# Reading a minibinder interface on a viral glutaredoxin domain

The surface covered by this binder combines helices and loops, with aromatic and aliphatic side chains lying among charged ones. It belongs to a glutaredoxin domain-containing protein from a viral metagenome, and the binder is a 75-residue minibinder. All structures and binding effects described here are computed, and none has been measured.

Target sequence: MNASASQFKKPASRDYTIYSISNCKYCVMAKEHLGSVSASSISVINCDKFVGSCRERDNFYNFMRQYTIVPYIHFPMIFKDGKFIGGLKELLERQAKSPTQAKSPKATPKSKKRI

Starting binder sequence: GPEYENVSISDYSPEEVEEGREAAEMLQDQNLAKTPEDFADRYLFYHKLAGTYSAKSKREARLVYALGKKLLAEQ

Folding the sequences together gives this model.
């Protein structure tokens, strides 16, 4: 499928790649999050033209399944070093683990917060 | 199609309705469904891709159709 391959872009082999669509608040949040915490360039692939066409839609999701491994129809689709992470929730959970050497002392109490 | 015309939301458990509502709202938030048929079509496409296209997912698509129809009417 050379023409289809040239139409669809695979995830970058290094750093983050985000498959995104317009008017998607989760996509905006993911891009903002990665822009604030990543020193590396971030590849953004706009998918607007694939989500509103039945033929292109089927082709796009079938192409992406090779890389997501599991069926995944939501946006954003986020990859790190070519490996599928998931969407915004999974991205935020990944970052919480990476920088959490600073453990939070259990600050419950104030579950009600303080101020 | 015709299997969607007589859907009663009350035939579904509250848990099924909540899951169907989440699915329908997500499709609406992405502006990907313009008709009730679009909601069912995209729901079933997911299950065909997943290999879980079945009587169960077809029954769920009828619910998503009905909930999507309600969402469109509330616009």
């Amino acid at each position: 499928m050379n023409a289809s391959a040239s139409q669809f872009k695979k995830p970058a082999s290094r750093d983050y790649t985000i498959y995104s669509i317009s008017n998607c608040k989760y996509c905006v949040m993911a891009k903002e999050h990665l822009g604030s915490v990543s020193a590396s360039s971030i590849s953004v692939i706009n998918c607007d033209k694939f989500v509103g066409s039945c033929r292109e839609r089927d082709n796009f999701y079938n192409f992406m399944r090779q890389y997501t491994i599991v069926p995944y129809i939501h946006f954003p689709m986020i990859f790190k070093d070519g490996k599928f992470i998931g969407g915004l929730k999974e991205l935020l959970e990944r970052q919480a683990k990476s920088p959490t050497q600073a453990k939070s002392p259990k600050a419950t109490p104030k579950s009600k917060k303080r101020i | 199609g015709p299997e969607y015309e007589n859907v009663s939301i009350s035939d579904y458990s509250p848990e099924e309705v909540e899951e169907g509502r989440e699915a329908a709202e997500m499709l609406q938030d992405q502006n990907l469904a313009k008709t009730p048929e679009d909601f069912a079509d995209r729901y079933l496409f997911y299950h065909k891709l997943a290999g879980t296209y079945s009587a169960k997912s077809k029954r769920e698509a009828r619910l998503v159709y009905a909930l999507g129809k309600k969402l469109l009417a509330e616009q």

At the outset, the binder's second helix supplies most of the contacts, facing the target's Val51, Arg57, Tyr61, Arg65, Pro71 and Ile73. From the first helix, binder Met26 rests against target His74. Each mutant carries one replacement in the binder and is compared with the baseline, the best design up to that point.

## 1. G20Y

Gly20, in the binder's first helix, has no lasting contact with the target. Replacing it with tyrosine is expected to hurt, and the starting design remains the baseline. The model cannot place this mutant on the target with confidence, so there are no reliable contacts from which to read a cause.

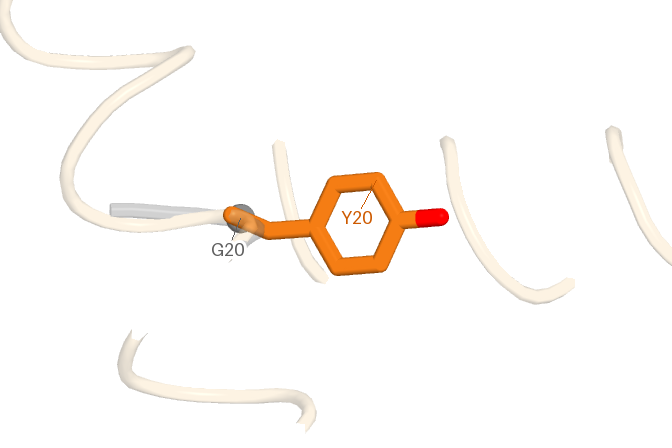
G20Y is overlaid on the earlier design's pose with no target residue near enough to draw, in the close-up colours of gray for the old side chain, orange for the new and blue for any target residues. Throughout, dashed lines are the polar contacts of just the one model drawn; a bond that most other predictions lack is treated as absent in the text.

## 2. R42W

Arg42, in the binder's second helix, hydrogen-bonds to the backbone of target Val51 but sits close to another positive charge, target Arg57. With tryptophan here, predicted binding is much stronger, and this mutant becomes the baseline.

Trp42 lies against the target's Val51, Arg57, Tyr61 and Ile73, and binder Leu49 gains contact with Tyr61. The replacement probably does two jobs: it removes a repulsion, and it covers a largely nonpolar patch with a broad ring. An arginine side chain can lie comfortably along such a ring, which may make the target's Arg57 a useful partner.

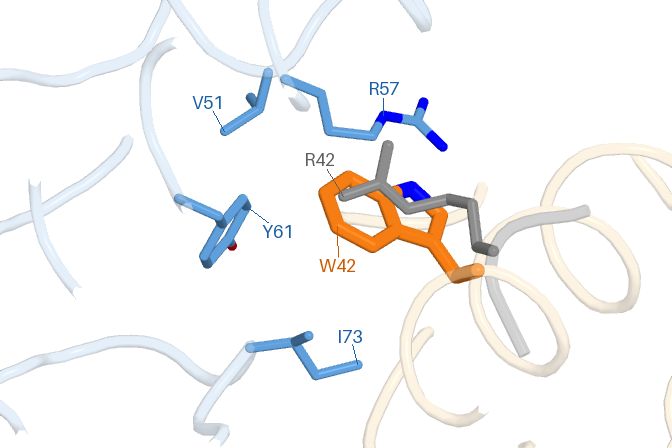
R42W is shown with target Val51, Arg57, Tyr61 and Ile73.

## 3. W42Y

Tyrosine now replaces the binder's Trp42, which spans target Val51, Arg57, Tyr61 and Ile73. The modelled interface deteriorates sharply, so tryptophan stays.

Tyr42 still reaches Arg57 and Tyr61 but misses Val51 and Ile73. Binder Leu32 also parts from target Ile21, and binder Leu49 from Tyr61. Since tyrosine is uncharged and aromatic too, the comparison suggests that the reach of tryptophan's double ring matters in its own right.

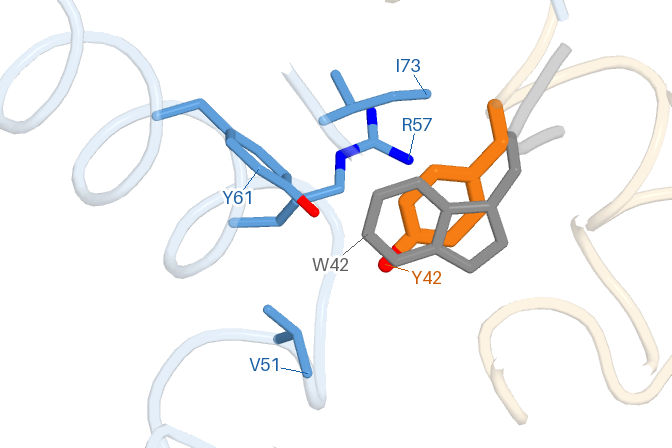
W42Y is shown with target Val51, Arg57, Tyr61 and Ile73.

## 4. L32F

Leu32 sits in a binder loop and nestles against the target's Ile21 and Phe75. Phenylalanine in its place gives weaker predicted binding and is not kept.

The ring touches Phe75 and Ile73 but leaves Ile21. Nearby, binder Gln30 loses its hydrogen bond to target His74, while binder Asn31 loses its bond to the backbone of target Ser22 and its contact with Asn23. The bulkier side chain seems to disturb its polar neighbours.

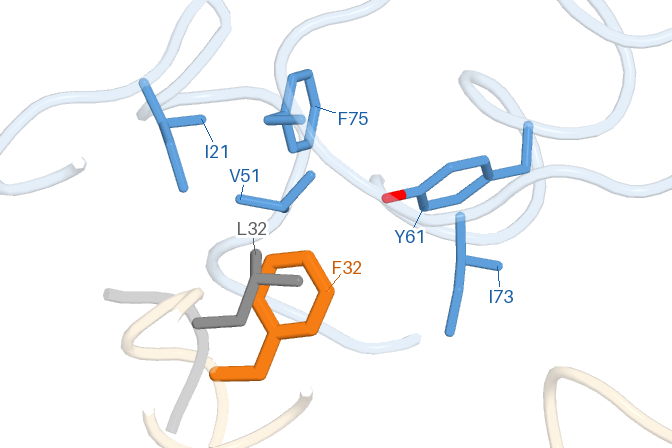
L32F is shown with target Ile21, Val51, Tyr61, Ile73 and Phe75.

## 5. L32I

The same leucine, bridging target Ile21 and Phe75, is exchanged for its isomer isoleucine. This is expected to hurt, and the baseline keeps Leu32.

Ile32 holds on to Ile21 but no longer meets Phe75. Isoleucine branches closer to the backbone, so it fills space differently. With both alternatives losing one of leucine's partners, this site appears to select for shape as well as hydrophobicity.

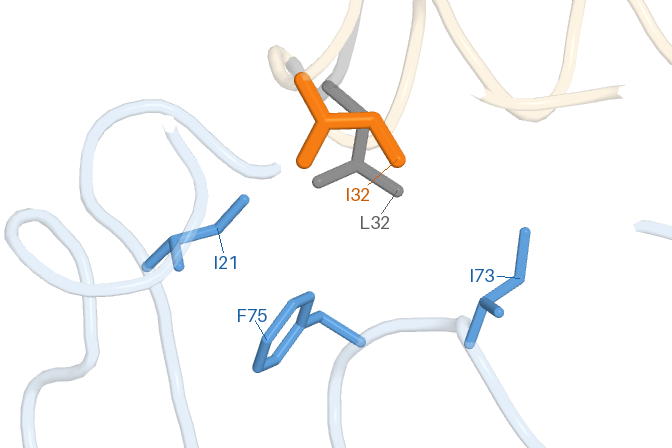
L32I is shown with target Ile21, Ile73 and Phe75.

## 6. F45Y

In the baseline, Phe45 of the binder's second helix contacts target Arg57, Asp58, Tyr61 and Ile73. When tyrosine adds a hydroxyl to this ring, the modelled interface deteriorates, and Phe45 is retained.

Tyr45 forms a hydrogen bond to Asp58 and keeps Arg57 and Tyr61, but lets go of Ile73. A new hydrogen bond need not be a net gain, because both partners give up bonds to water to make it. Here it probably fails to repay the lost nonpolar contact.

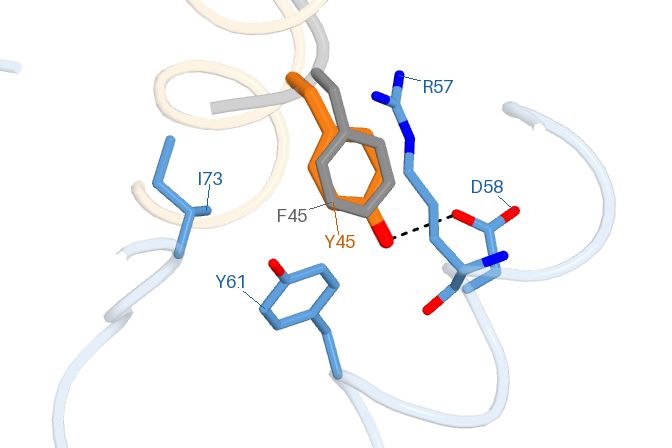
F45Y is shown with target Arg57, Asp58, Tyr61 and Ile73.

## 7. A50G

Ala50, further along the binder's second helix, sets its methyl group against target Pro71. Predicted binding is weaker with glycine, so alanine stays.

Gly50 only grazes Pro71, and binder Tyr46 loses its own contact with that proline. Even a methyl group may therefore help seat a helix. Glycine's flexibility also tends to destabilize helices, which could add to the cost.

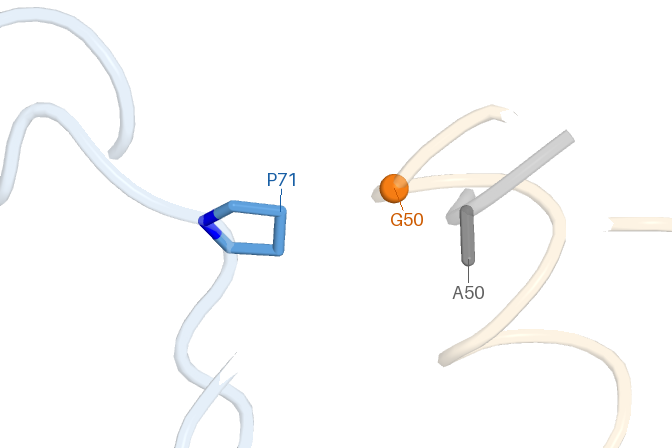
A50G is shown with target Pro71.

## 8. Q30S

Gln30, in the binder's first helix, touches target Cys24, Tyr26 and His74, and hydrogen-bonds to His74 and the backbone of Phe75. Shortening it to serine leaves predicted binding about the same, and the baseline is unchanged.

Ser30 keeps the contact and hydrogen bond with His74 while giving up the others. Binder Leu32 trades target Ile21 for Ile73. The surviving bond to His74 may be enough in this setting.

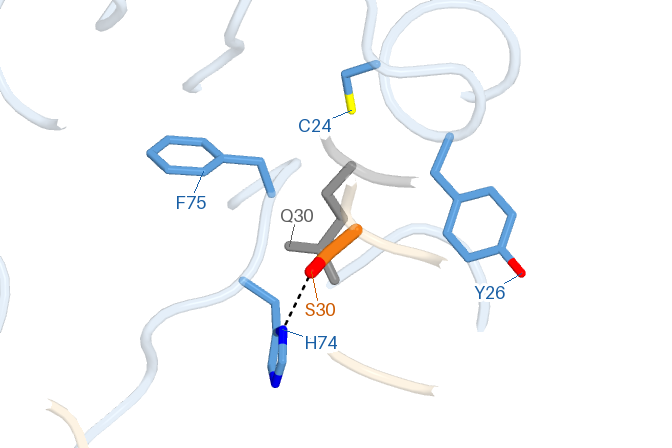
Q30S is shown with target Cys24, Tyr26, His74 and Phe75.

## 9. G20Y

Binder Gly20, which makes no persistent target contact, is again replaced by tyrosine, this time in a design carrying Trp42. The modelled interface improves, and the mutant becomes the baseline.

Tyr20 merely brushes Lys113 in the target's C-terminal tail, while binder Glu19 gains a hydrogen bond to that lysine's backbone. Tyrosine may steady the first helix better than glycine does, though the contacts explain little. The same replacement was unfavourable in the starting design, so its value perhaps depends on Trp42 first anchoring the pose.

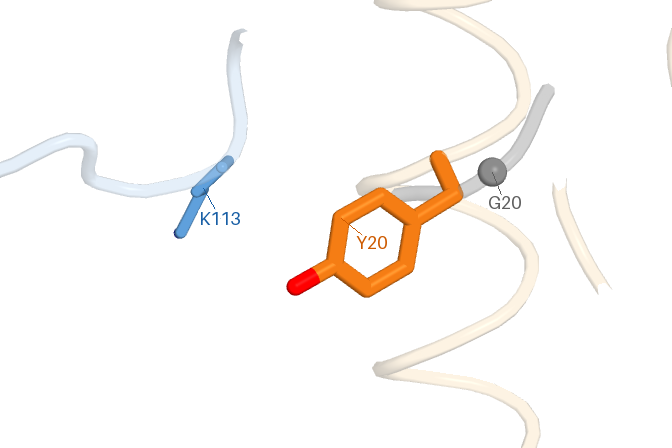
G20Y is shown with target Lys113.

## 10. Q30S

With Tyr20 now present, serine again replaces binder Gln30, the residue that contacts target Cys24 and Tyr26 and bonds to His74 and Phe75. The replacement is expected to hurt, and glutamine stays.

This time Ser30 only skims Ile21, Cys24, His74 and Phe75, with no hydrogen bond to His74. Binder Asp29 loses its backbone bond to target Lys25, and binder Leu32 leaves Ile21. A salt bridge gained between binder Asp41 and target Arg57 evidently does not compensate. Serine may be too short to hold His74 dependably.

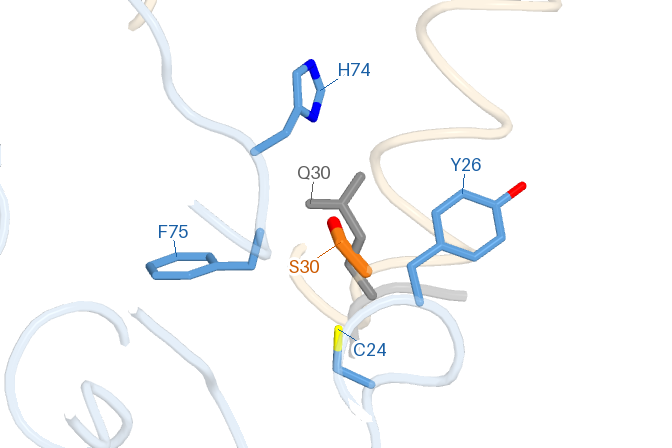
Q30S is shown with target Cys24, Tyr26, His74 and Phe75.

## 11. Q28F

Gln28 lies in the binder's first helix without engaging the target. Phenylalanine here makes little difference to the modelled interface and is not adopted.

Phe28 finds no partner either, and a hydrophobic ring offers little unless it has something to cover. The bond from binder Glu19 to target Lys113 disappears at no evident cost.

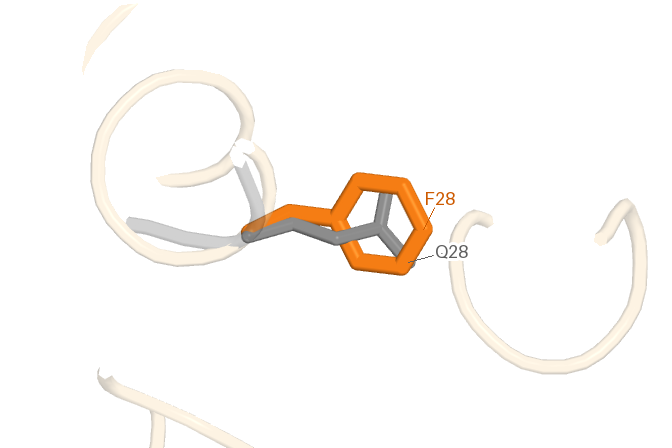
Q28F is shown with no target residue near enough to draw.

## 12. Q30F

Phenylalanine replaces binder Gln30, which sits against target Cys24, Tyr26 and His74 and bonds to His74 and the Phe75 backbone. Predicted binding is far weaker, and the baseline stands.

Phe30 touches Tyr26 and His74 but cannot make glutamine's hydrogen bonds. Binder Glu19 and Ala23 lose target Lys113 and Ile115 respectively, although binder Leu49 gains contact with target Arg65. The ring probably leaves polar groups on the target covered but unpaired.

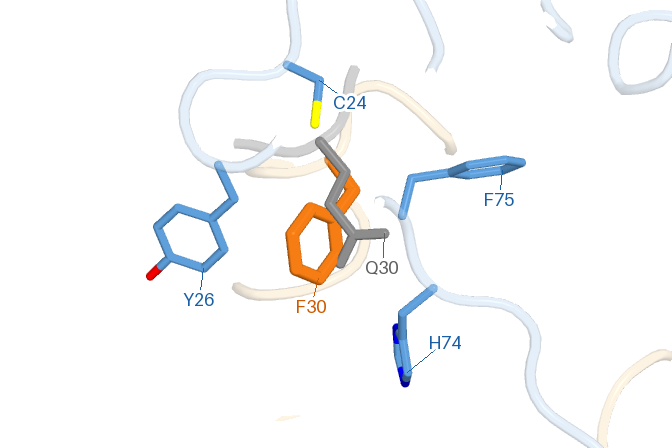
Q30F is shown with target Cys24, Tyr26, His74 and Phe75.

## 13. Q28R

Binder Gln28, which stays clear of the target, is changed to arginine. Predicted binding is essentially unchanged, and glutamine remains.

Arg28 likewise makes no lasting contact, and binder Glu19 detaches from target Lys113. That both a ring and a positive charge are tolerated suggests this position lies outside the interface.

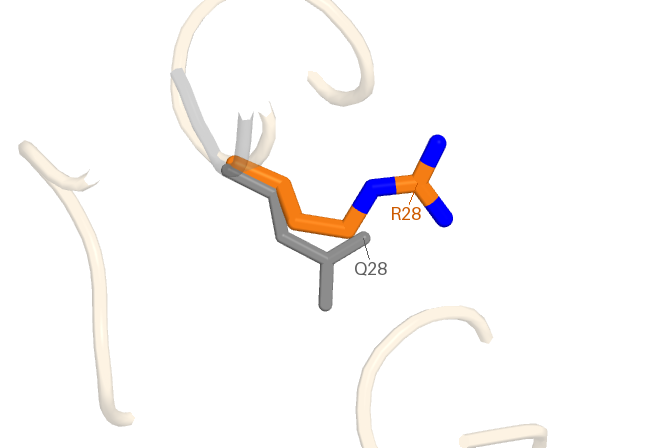
Q28R is shown with no target residue near enough to draw.

## 14. A23M

Ala23, in the binder's first helix, touches the target's last residue, Ile115. With methionine in its place the modelled interface deteriorates, so the mutant is set aside.

The pose shifts, and Met23 finds no stable partner. Binder Glu19 loses target Lys113, and binder Leu27 loses Ile115. The longer nonpolar side chain may be hard to accommodate in the original pose.

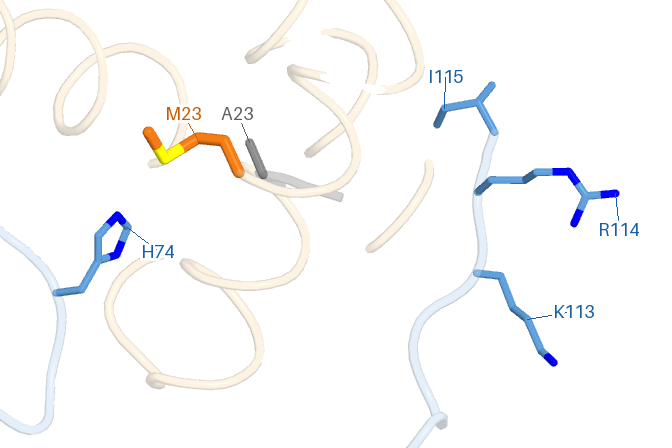
A23M is shown with target His74, Lys113, Arg114 and Ile115.

## 15. A23E

Glutamate is the next replacement for binder Ala23, the neighbour of target Ile115. It is expected neither to help nor to hurt, and alanine is kept.

Glu23 lightly touches target His74, and the same Glu19 and Leu27 contacts with the target's tail vanish as with methionine. Those losses, or side-chain length alone, therefore seem unlikely to explain methionine's cost. The shifted pose is a more plausible cause.

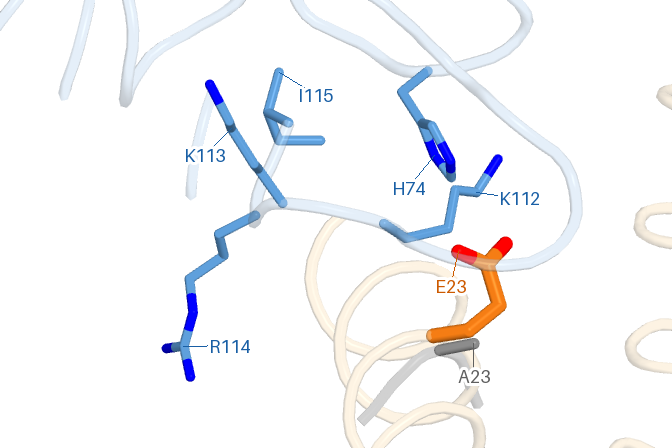
A23E is shown with target His74, Lys112, Lys113, Arg114 and Ile115.

## 16. F45P

Proline replaces binder Phe45, whose ring meets target Arg57, Asp58, Tyr61 and Ile73. This is expected to hurt severely, and the baseline is retained.

No trustworthy docking arrangement emerges. Proline removes the aromatic ring and lacks the backbone NH needed for helical hydrogen bonding, so it probably damages both the contact surface and the helix that presents it.

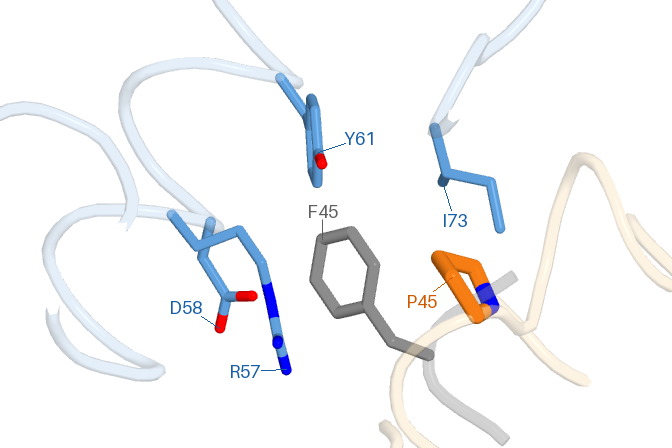
F45P is shown with target Arg57, Asp58, Tyr61 and Ile73.

## 17. Q30L

Binder Gln30, with its contacts to target Cys24 and Tyr26 and bonds to His74 and Phe75, is replaced by leucine. The modelled interface deteriorates greatly, and Gln30 stays.

The mutant's position on the target is too uncertain for contacts to be read. Leucine is close to glutamine in size but has no polar tip. Taken with the phenylalanine and serine results, this suggests that the site needs hydrogen bonding.

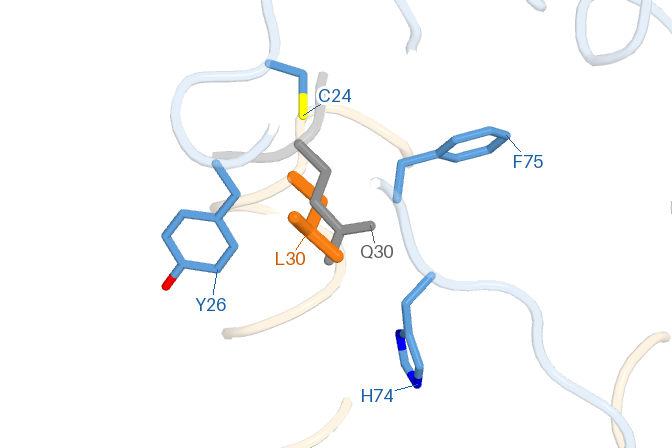
Q30L is shown with target Cys24, Tyr26, His74 and Phe75.

## 18. N31D

Asn31, in the binder's loop, hydrogen-bonds to the backbone of target Ser22 and touches Asn23. Aspartate leaves predicted binding much as it was and is not carried forward.

Asp31 keeps Asn23 but loses the Ser22 bond, and binder Glu19 leaves target Lys113. Meanwhile binder Leu32 gains contact with target Val51, and binder Asp41 forms a salt bridge with target Arg57. These gains and losses may roughly cancel.

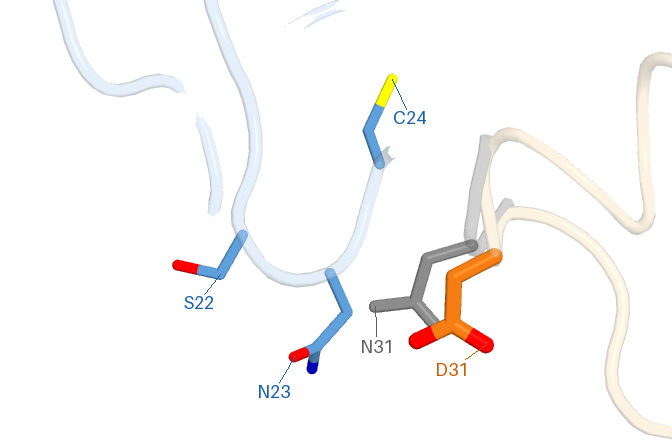
N31D is shown with target Ser22, Asn23 and Cys24.

## The best design and what the target wants

The best design is mutant 9, carrying R42W and G20Y. Its interface is modelled with confidence, and its predicted binding is much stronger than that of the starting design.

Final binder sequence: GPEYENVSISDYSPEEVEEYREAAEMLQDQNLAKTPEDFADWYLFYHKLAGTYSAKSKREARLVYALGKKLLAEQ

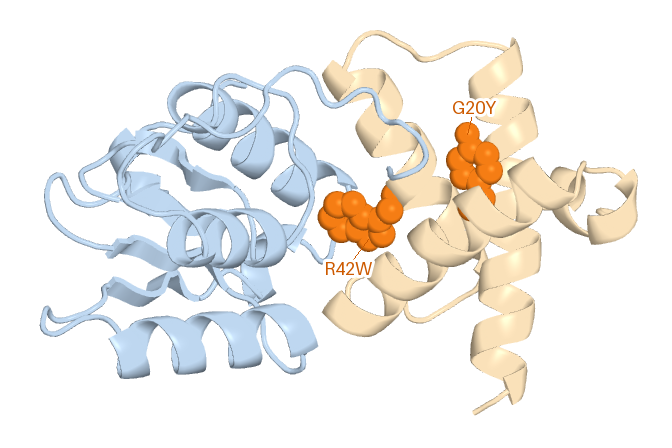
The whole final complex shows the target in pale blue, the binder in pale orange and the side chains that differ from the start as orange spheres.

The predictions favor a nonpolar face on the binder's second helix. Position 42 is best served by tryptophan, broad enough to cover target Val51, Arg57, Tyr61 and Ile73, with phenylalanine beside it at 45. Alanine at 50 meets target Pro71, as do binder Tyr46 and Leu49, which were not varied.

On the neighbouring part of the target, the predictions favor glutamine at binder position 30, bonding to His74 and the Phe75 backbone, and leucine at 32, fitting Ile21 and Phe75. Binder Asp29 adds polar contacts with target Lys25 and Tyr26, though their worth is untested. Tyrosine at binder position 20 is favored in the design that already has Trp42. Position 28 is tolerant, 31 accepts aspartate, and contacts with the target's tail can be lost at little predicted cost.

The predictions argue against a positive charge or a smaller ring at 42, nonpolar side chains at 30, and phenylalanine or isoleucine at 32. They also disfavor tyrosine or proline at 45, glycine at 50 and methionine at 23. Because the same replacement can fare differently in different baselines, each is best judged in the design that will carry it.